# Reshaping a minibinder against a Prunus TRPA1-like protein

The target is a Prunus protein annotated as transient receptor potential cation channel subfamily A member 1-like, or possibly one domain of it: MEPSLHEAARSGDVGFLRRMKDGDVSIDLLLQKTPKGNNTLHVAAEFKQIEFFKELDDQSSLFWATNEKGGTPLHVAARGGCDQVVKFLIEHTKKMLHVQEADEESRSTDSEAHKQLLQMTNLQ

The starting design is a 67-residue minibinder: MSPSEAEEEKEELEERLRRVKELYELLMKLIEEVEEKGNVRAVEILIEVLKYYLRRIVKLIRELRSQ

A model of the two together, with the target as the first chain:
Amino acid sequence: MEPSLHEAARSGDVGFLRRMKDGDVSIDLLLQKTPKGNNTLHVAAEFKQIEFFKELDDQSSLFWATNEKGGTPLHVAARGGCDQVVKFLIEHTKKMLHVQEADEESRSTDSEAHKQLLQMTNLQ
Amino acid sequence: MSPSEAEEEKEELEERLRRVKELYELLMKLIEEVEEKGNVRAVEILIEVLKYYLRRIVKLIRELRSQ
């Protein structure tokens, strides 16, 4: 994982994320992992950085990616007793389910939200 | 420890138990919604998280009984 991204996740530097978004940040950069398989949200969960999750809420594949031990960011937050991050992740998942439900009622099922929900359990 | 200090400690544990139970209930509801969508793997992941919260509830109940 790029050291500046790791430090941003560790410290909760959402300004770094916003500069990445403004500079057309490559998806490959956000998909980088630590040697233990942690993505930027696993690191943010370990250091209780809830604002990092809010800034990346459109990157749902990061929310459900597994590390070397098979743990998601939600596992890391729950194991560390970070109830605010756990509550956010519950609400984020409900939001995704709600968007899928609205799409099924109003138009075809091939929405981005539906695709993101299916990705919650994808390997790598 | 004075009786008023013991009563305050008990009230703090009861409030903490209430908060942890609230998250447990939210997780249970989320699991039901995800199961309805047919995503078994997401259900399995959420159940693993639920087990952490159940252990915290049991620990807090034991602490309250020791008061």

The binder lays two helices across a mostly helical site. Its first helix places Leu26, Leu27 and Leu30 around the target's Ile90. Its second runs past the target's Trp64, Leu74, His75 and Ala78 and makes polar contacts with Asp83.

Every structure and binding effect described here is a computed prediction, and none has been measured. Changes are always to the binder, and each design is built on, and compared with, the best design so far.

## Glutamate 22 to glutamine, leucine 27 to isoleucine, leucine 30 to aspartate, glutamate 33 to valine

As far as predicted binding goes, these four changes are very detrimental. The two glutamates only graze the target, but both leucines rest on its Ile90, and Leu30 also meets Thr93. The variant has no reliable pose. Putting a charged aspartate against a nonpolar surface is a plausible cause, though the four effects cannot be separated.

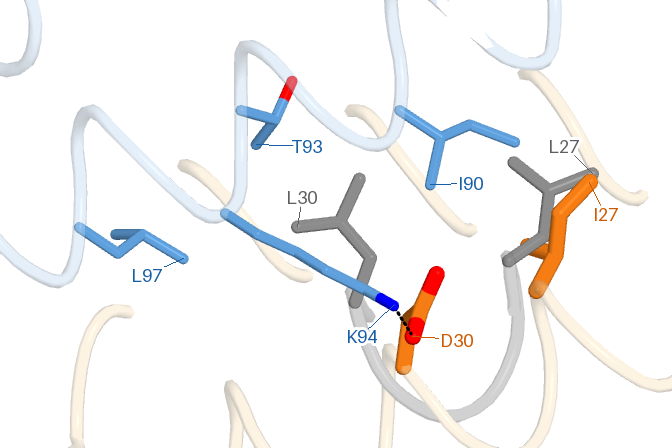
Leucine 30 to aspartate and leucine 27 to isoleucine near the target's Ile90 and Thr93, with old side chains in gray, new ones in orange and target residues in blue. In every panel, a dashed line is a polar contact in that particular model; only those that persist from model to model count as bonds in the text.

## Valine 20 to glycine, valine 49 to glycine

With both valines changed to glycine, the binder is expected to bind far less tightly. Val20 has no lasting target contact, while Val49 sits against the target's Leu74 and His75. No convincing complex emerges. Glycine removes that packing and tends to destabilize helices, so either change could contribute.

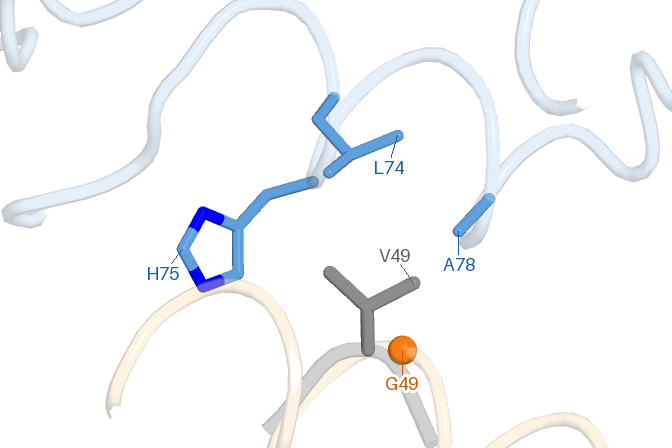
Valine 49 to glycine, overlaid on the earlier pose beside the target's Leu74, His75 and Ala78.

## Leucine 23 to phenylalanine

Under leucine 23 to phenylalanine, the modelled interface becomes much weaker. Leu23 lies against the target's Asp83 and Lys87, and its replacement leaves the binder without a dependable placement. Both side chains are hydrophobic, so the ring's size or shape is the likelier problem.

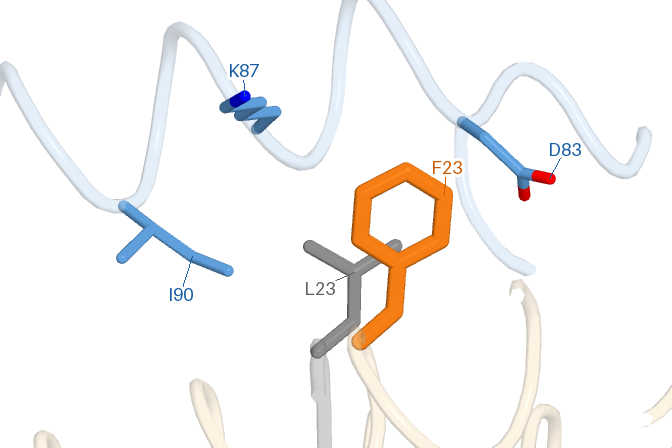
Leucine 23 to phenylalanine beside the target's Asp83, Lys87 and Ile90.

## Leucine 26 to tyrosine

Carrying leucine 26 to tyrosine, the binder is predicted to be much weaker than the best design so far. Tyrosine still touches the target's Ile90, as leucine does, but the binder's Lys37 loses its salt bridge to the target's Glu104. These contacts do not fully explain so large a drop.

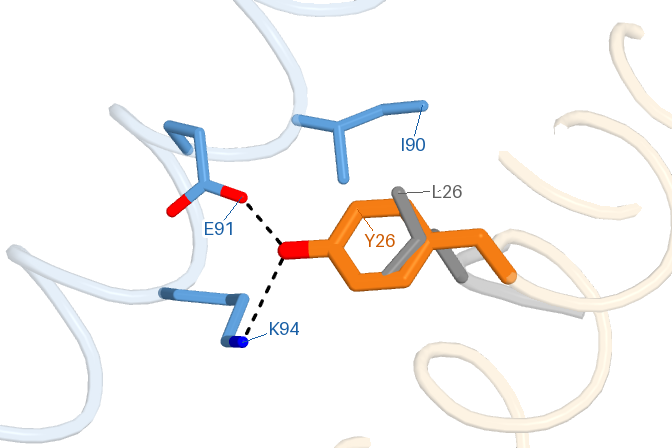
Leucine 26 to tyrosine near the target's Ile90, Glu91 and Lys94.

## Glutamate 48 to aspartate

If you change glutamate 48 to aspartate, predicted binding stays about where it is. The shorter acid still touches and hydrogen-bonds to the target's His75, so either length seems to serve. Nearby, the binder's Val49 trades the target's His75 for Ala78, and its Leu46 leaves the target's Trp64. The starting design stays in place.

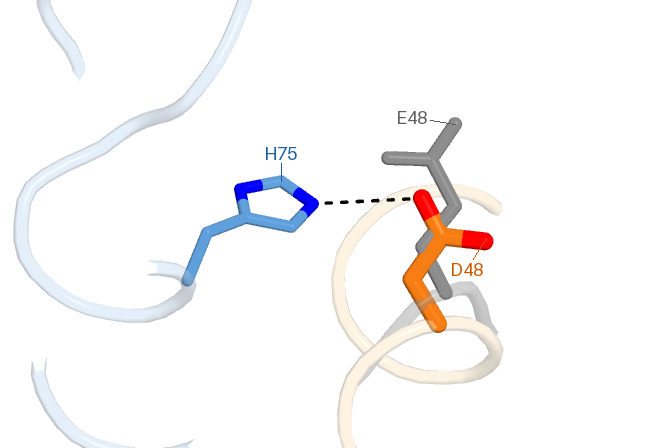
Glutamate 48 to aspartate beside the target's His75.

## Valine 49 to alanine

For computed binding, valine 49 to alanine is highly detrimental. Valine's branched side chain meets the target's Leu74 and His75, and with only a methyl group there, the pose becomes uncertain. Alanine suits helices well, which suggests that the missing nonpolar bulk is what matters.

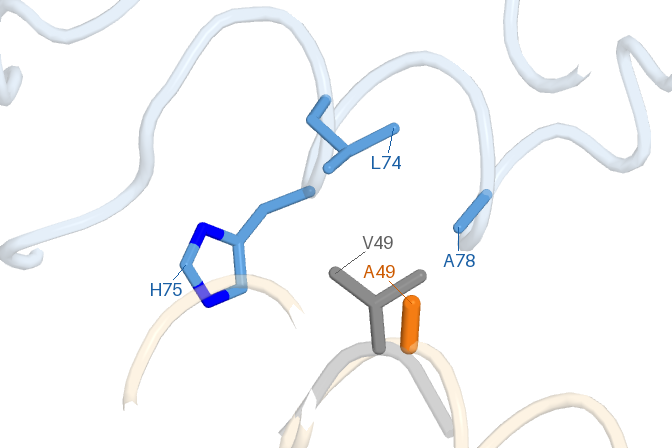
Valine 49 to alanine, overlaid on the earlier pose beside the target's Leu74, His75 and Ala78.

## Glutamate 33 to lysine, alanine 42 to threonine, isoleucine 45 to valine, tyrosine 53 to phenylalanine

With these four changes, the binder is expected to bind about as tightly as before. Thr42 reaches the target's Trp64 and hydrogen-bonds to the Met120 backbone, which alanine only brushes. Phe53 keeps the target's Val86 but gives up Ala78 and the hydrogen bond to Asp83. Val45 retains isoleucine's partners, and position 33 stays peripheral. Gains and losses may cancel, and none of the changes is kept.

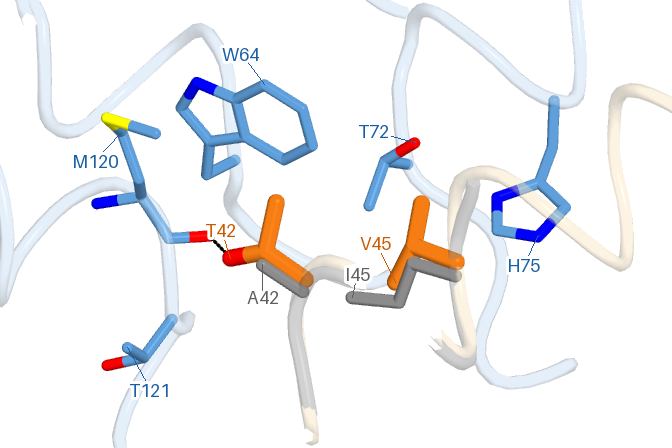
Isoleucine 45 to valine and alanine 42 to threonine near the target's Trp64, Thr72, His75 and Met120.

## Leucine 27 to tyrosine

Under leucine 27 to tyrosine, the predicted interface weakens sharply. Leu27 nestles against the target's Ile90, whereas the tyrosine variant finds no credible pose. A large ring with a polar tip probably fits poorly in this nonpolar spot.

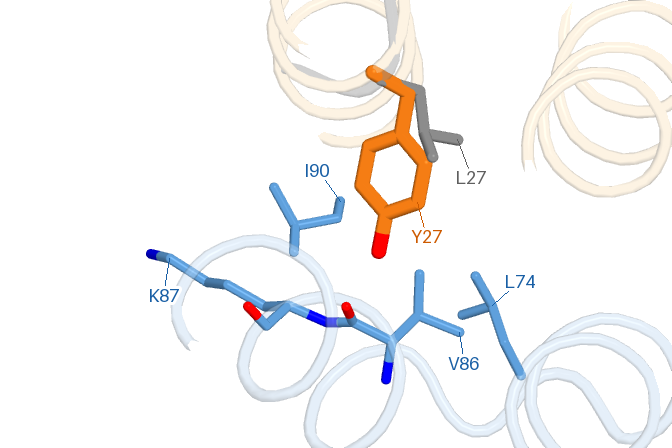
Leucine 27 to tyrosine, overlaid on the earlier pose among the target's Leu74, Val86, Lys87 and Ile90.

## Alanine 42 to leucine

Carrying alanine 42 to leucine, the binder is predicted to be stronger than the best design so far. Alanine only skims the target's Met120 and Thr121, but leucine reaches Trp64, whose broad ring suits a hydrophobic partner. The binder's Tyr52 also picks up the target's Ala78. Together these seem to outweigh lost contacts between the binder's Leu46 and Arg41 and the target's Trp64 and Thr121, respectively. Leu42 is carried forward.

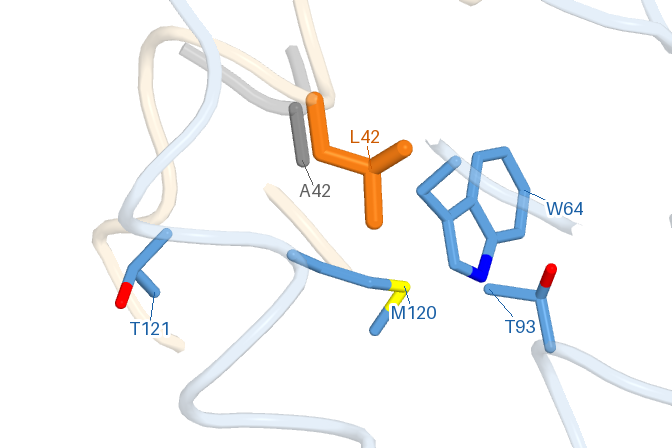
Alanine 42 to leucine near the target's Trp64, Thr93, Met120 and Thr121.

## Lysine 37 to arginine, arginine 41 to lysine

If you change lysine 37 to arginine and arginine 41 to lysine, computed binding hardly moves. Position 37, now paired with the target's Glu101, keeps that salt bridge and shifts its packing to Leu97. Position 41 goes from grazing the target's Gly70 to touching Leu123. Both swaps preserve charge, which may explain the tolerance, and neither is kept.

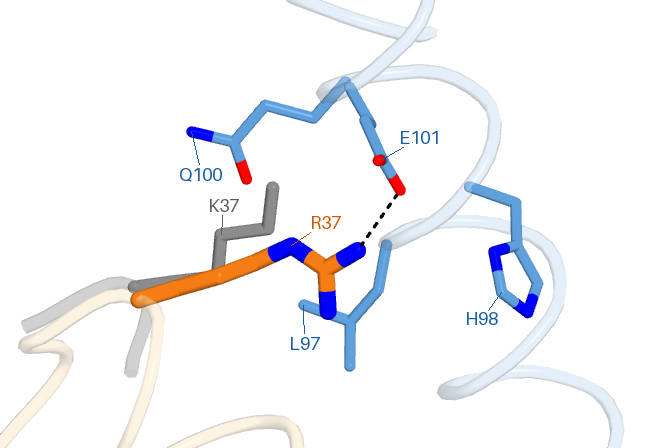
Lysine 37 to arginine beside the target's Leu97 and Glu101.

## Glutamate 22 to arginine

As far as modelled binding goes, glutamate 22 to arginine is neutral. Neither side chain holds a lasting contact with the target, so even a reversed charge appears to go unnoticed. Glu22 stays.

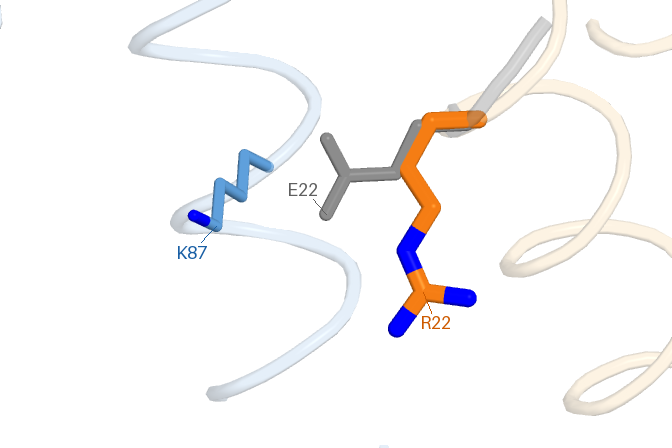
Glutamate 22 to arginine, shown with the target's Lys87.

## Asparagine 39 to methionine, glutamate 48 to aspartate

With asparagine 39 to methionine and glutamate 48 to aspartate, the binder is expected to bind more tightly. Asn39, in the loop between the helices, has no stable partner at this stage, while methionine's flexible, nonpolar chain reaches the target's Leu118 and Leu123. The binder's Leu42 also gains packing and a backbone hydrogen bond with that Leu123.

Asp48 keeps its hold on the target's His75. It made little difference alone earlier, which points to methionine as the likely source of the gain. Both changes are carried forward.

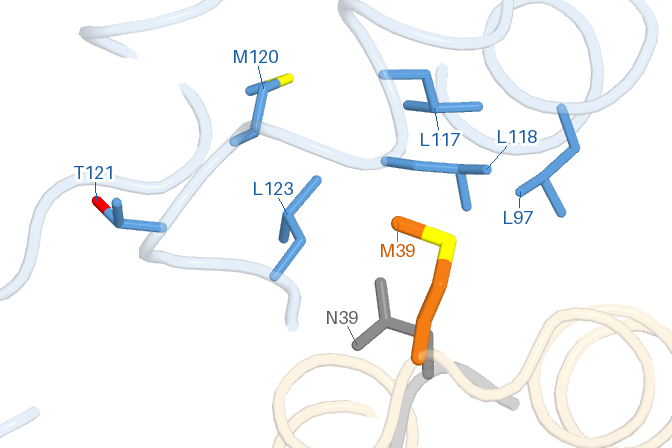
Asparagine 39 to methionine near the target's Leu118, Met120 and Leu123.

## Glutamate 33 to lysine, arginine 41 to glutamine, leucine 42 to isoleucine, tyrosine 52 to aspartate

Under these four changes, the modelled interface becomes weaker. Arg41 lies along the target's Asn122, Leu123 and Gln124, but glutamine only skirts that tail. Ile42 keeps the target's Trp64 and adds Met120, yet loses Leu123, as does the binder's Met39. Asp52 gives up tyrosine's packing on the target's Ala78 and Arg79, while position 33 remains marginal. Contacts thin at both ends of the second helix, so no single change can be blamed.

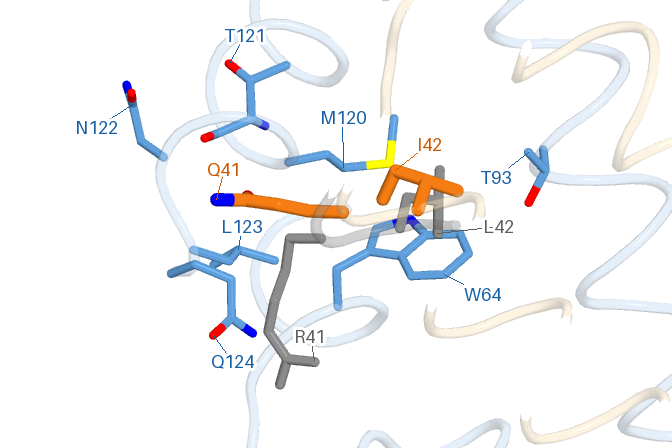
Leucine 42 to isoleucine and arginine 41 to glutamine near the target's Trp64, Met120, Leu123 and Gln124.

## Leucine 23 to alanine, lysine 37 to phenylalanine, isoleucine 45 to valine, tyrosine 52 to leucine

Carrying these four changes, the binder is predicted to be weaker than the best design so far. Ala23 no longer reaches the target's Asp83 or Lys87. Val45 keeps the target's His75 but drops Trp64 and Thr72, and the binder's Met39 and Leu42 both release the target's Leu123.

Phe37 adds the target's Gln100, Leu52 keeps tyrosine's partners, and the binder's Glu22 gains a salt bridge to the target's Lys87, apparently without making up the difference. Val45 held its contacts in an earlier combination, so its effect may depend on context.

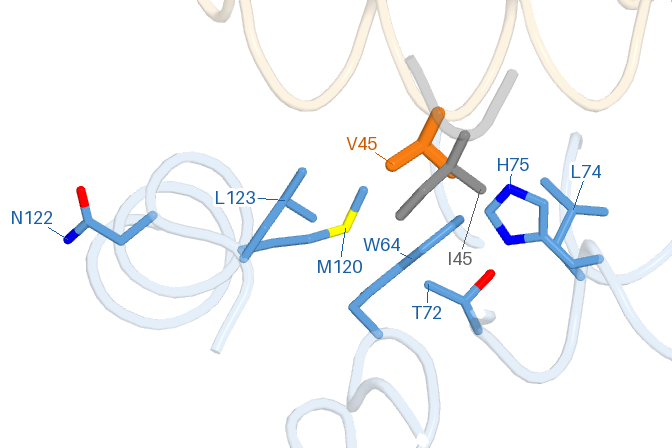
Isoleucine 45 to valine near the target's Trp64, Thr72 and His75.

## Glutamate 12 to methionine, arginine 18 to lysine, valine 34 to alanine, tyrosine 52 to methionine

If you make these four changes, predicted binding goes up. Positions 12 and 18 have no regular target contact, and position 34 only brushes the target's Leu97 either way. Met52 covers the target's Ala78 and Arg79, as tyrosine does.

The differences appear elsewhere. The binder's Arg19 replaces its Arg56 in a salt bridge to the target's Asp83, while Met39 gains the target's Gln124 and Leu42 gains Thr93. The binder may sit slightly differently, but the contacts do not reveal which change is responsible. All four are carried forward.

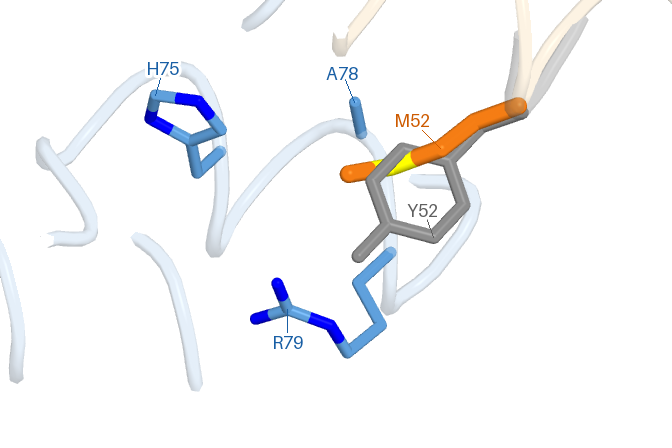
Tyrosine 52 to methionine beside the target's His75, Ala78 and Arg79.

## Valine 49 to glutamine, tyrosine 53 to isoleucine

For computed binding, valine 49 to glutamine with tyrosine 53 to isoleucine is severely detrimental. Val49 contacts the target's Leu74, His75 and Ala78, and Tyr53 covers Ala78 and Val86 while hydrogen-bonding to Asp83. The variant cannot be placed with confidence. A polar amide in a nonpolar patch could be the cause, as could the loss of the ring and its hydroxyl.

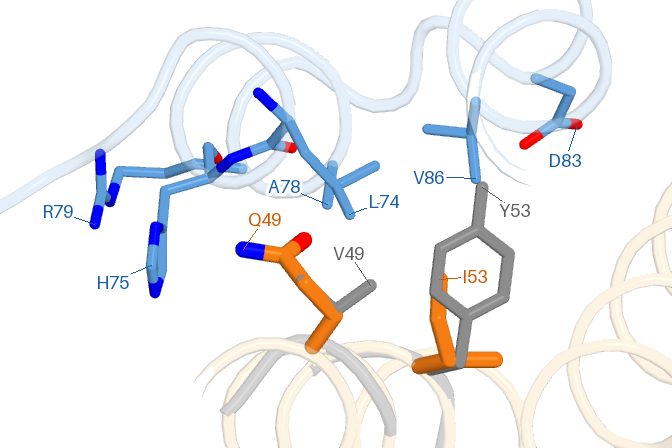
Valine 49 to glutamine and tyrosine 53 to isoleucine, overlaid on the earlier pose near the target's Leu74, Ala78, Asp83 and Val86.

## Valine 49 to isoleucine

With valine 49 to isoleucine, the binder is expected to bind about as tightly. Isoleucine meets the same Leu74, His75 and Ala78 on the target. This patch appears to want a branched hydrophobic side chain and to accept an extra carbon without rewarding it. Val49 stays.

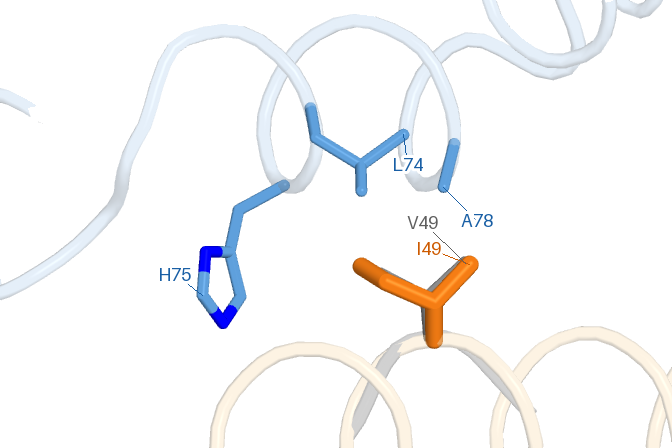
Valine 49 to isoleucine against the target's Leu74, His75 and Ala78.

## Leucine 42 to glutamate, methionine 52 to arginine

Under leucine 42 to glutamate and methionine 52 to arginine, the predicted interface becomes far weaker. Leu42 touches the target's Trp64, Thr93, Leu97 and Leu123, while glutamate keeps only Trp64. Arg52 retains methionine's partners.

The pose shifts, and despite some new contacts, the binder's Met39 leaves the target's tail and its Lys37 loses the salt bridge to the target's Glu101. A charge in the hydrophobic cluster around position 42 is a plausible culprit, though neither change is tested alone.

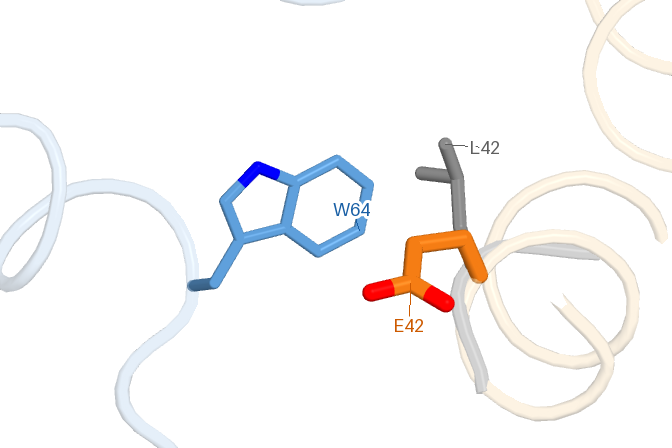
Leucine 42 to glutamate beside the target's Trp64, with the old binder overlaid on the new pose.

## What this target wants

The best design overall carries Met12, Lys18, Ala34, Met39, Leu42, Asp48 and Met52. It is predicted to bind far better than the start, with a confidently modelled interface.

Its sequence is: MSPSEAEEEKEMLEERLKRVKELYELLMKLIEEAEEKGMVRLVEILIDVLKMYLRRIVKLIRELRSQ

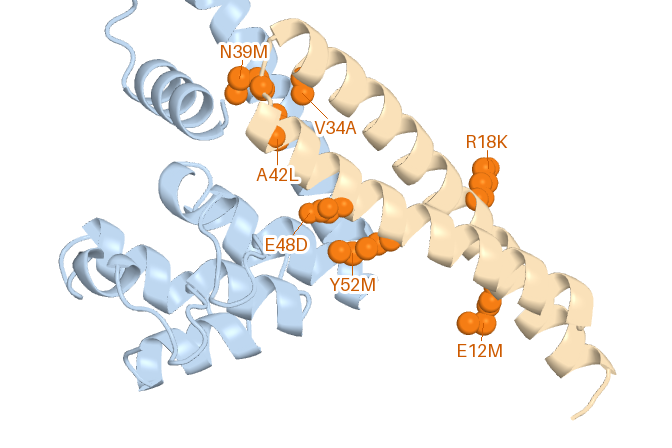
The final complex, with the target in pale blue, the binder in pale orange and side chains that differ from the start as orange spheres.

The predictions favor a well-fitted, largely aliphatic binding face. On the first helix, that means leucines at 23, 26, 27 and 30, beside the target's Lys87 and Ile90. On the second, it means Leu42 against the target's Trp64 and valine or isoleucine at 49 against Leu74, His75 and Ala78, with Ile45 in between. Met39 and Leu42 together hold the target's Leu123, and methionine at 52 covers its Ala78 and Arg79.

Around this core, the favored designs keep an acid at 48 for the target's His75, a positive charge at 37 for Glu101, and Tyr53 and an arginine for Asp83, although none of these is shown to be essential.

The predictions argue against aromatic rings at 23, 26 or 27 and against shrinking position 49. Less certainly, since these changes came in combinations, they also disfavor acids at 30 or 42 and a polar side chain at 49.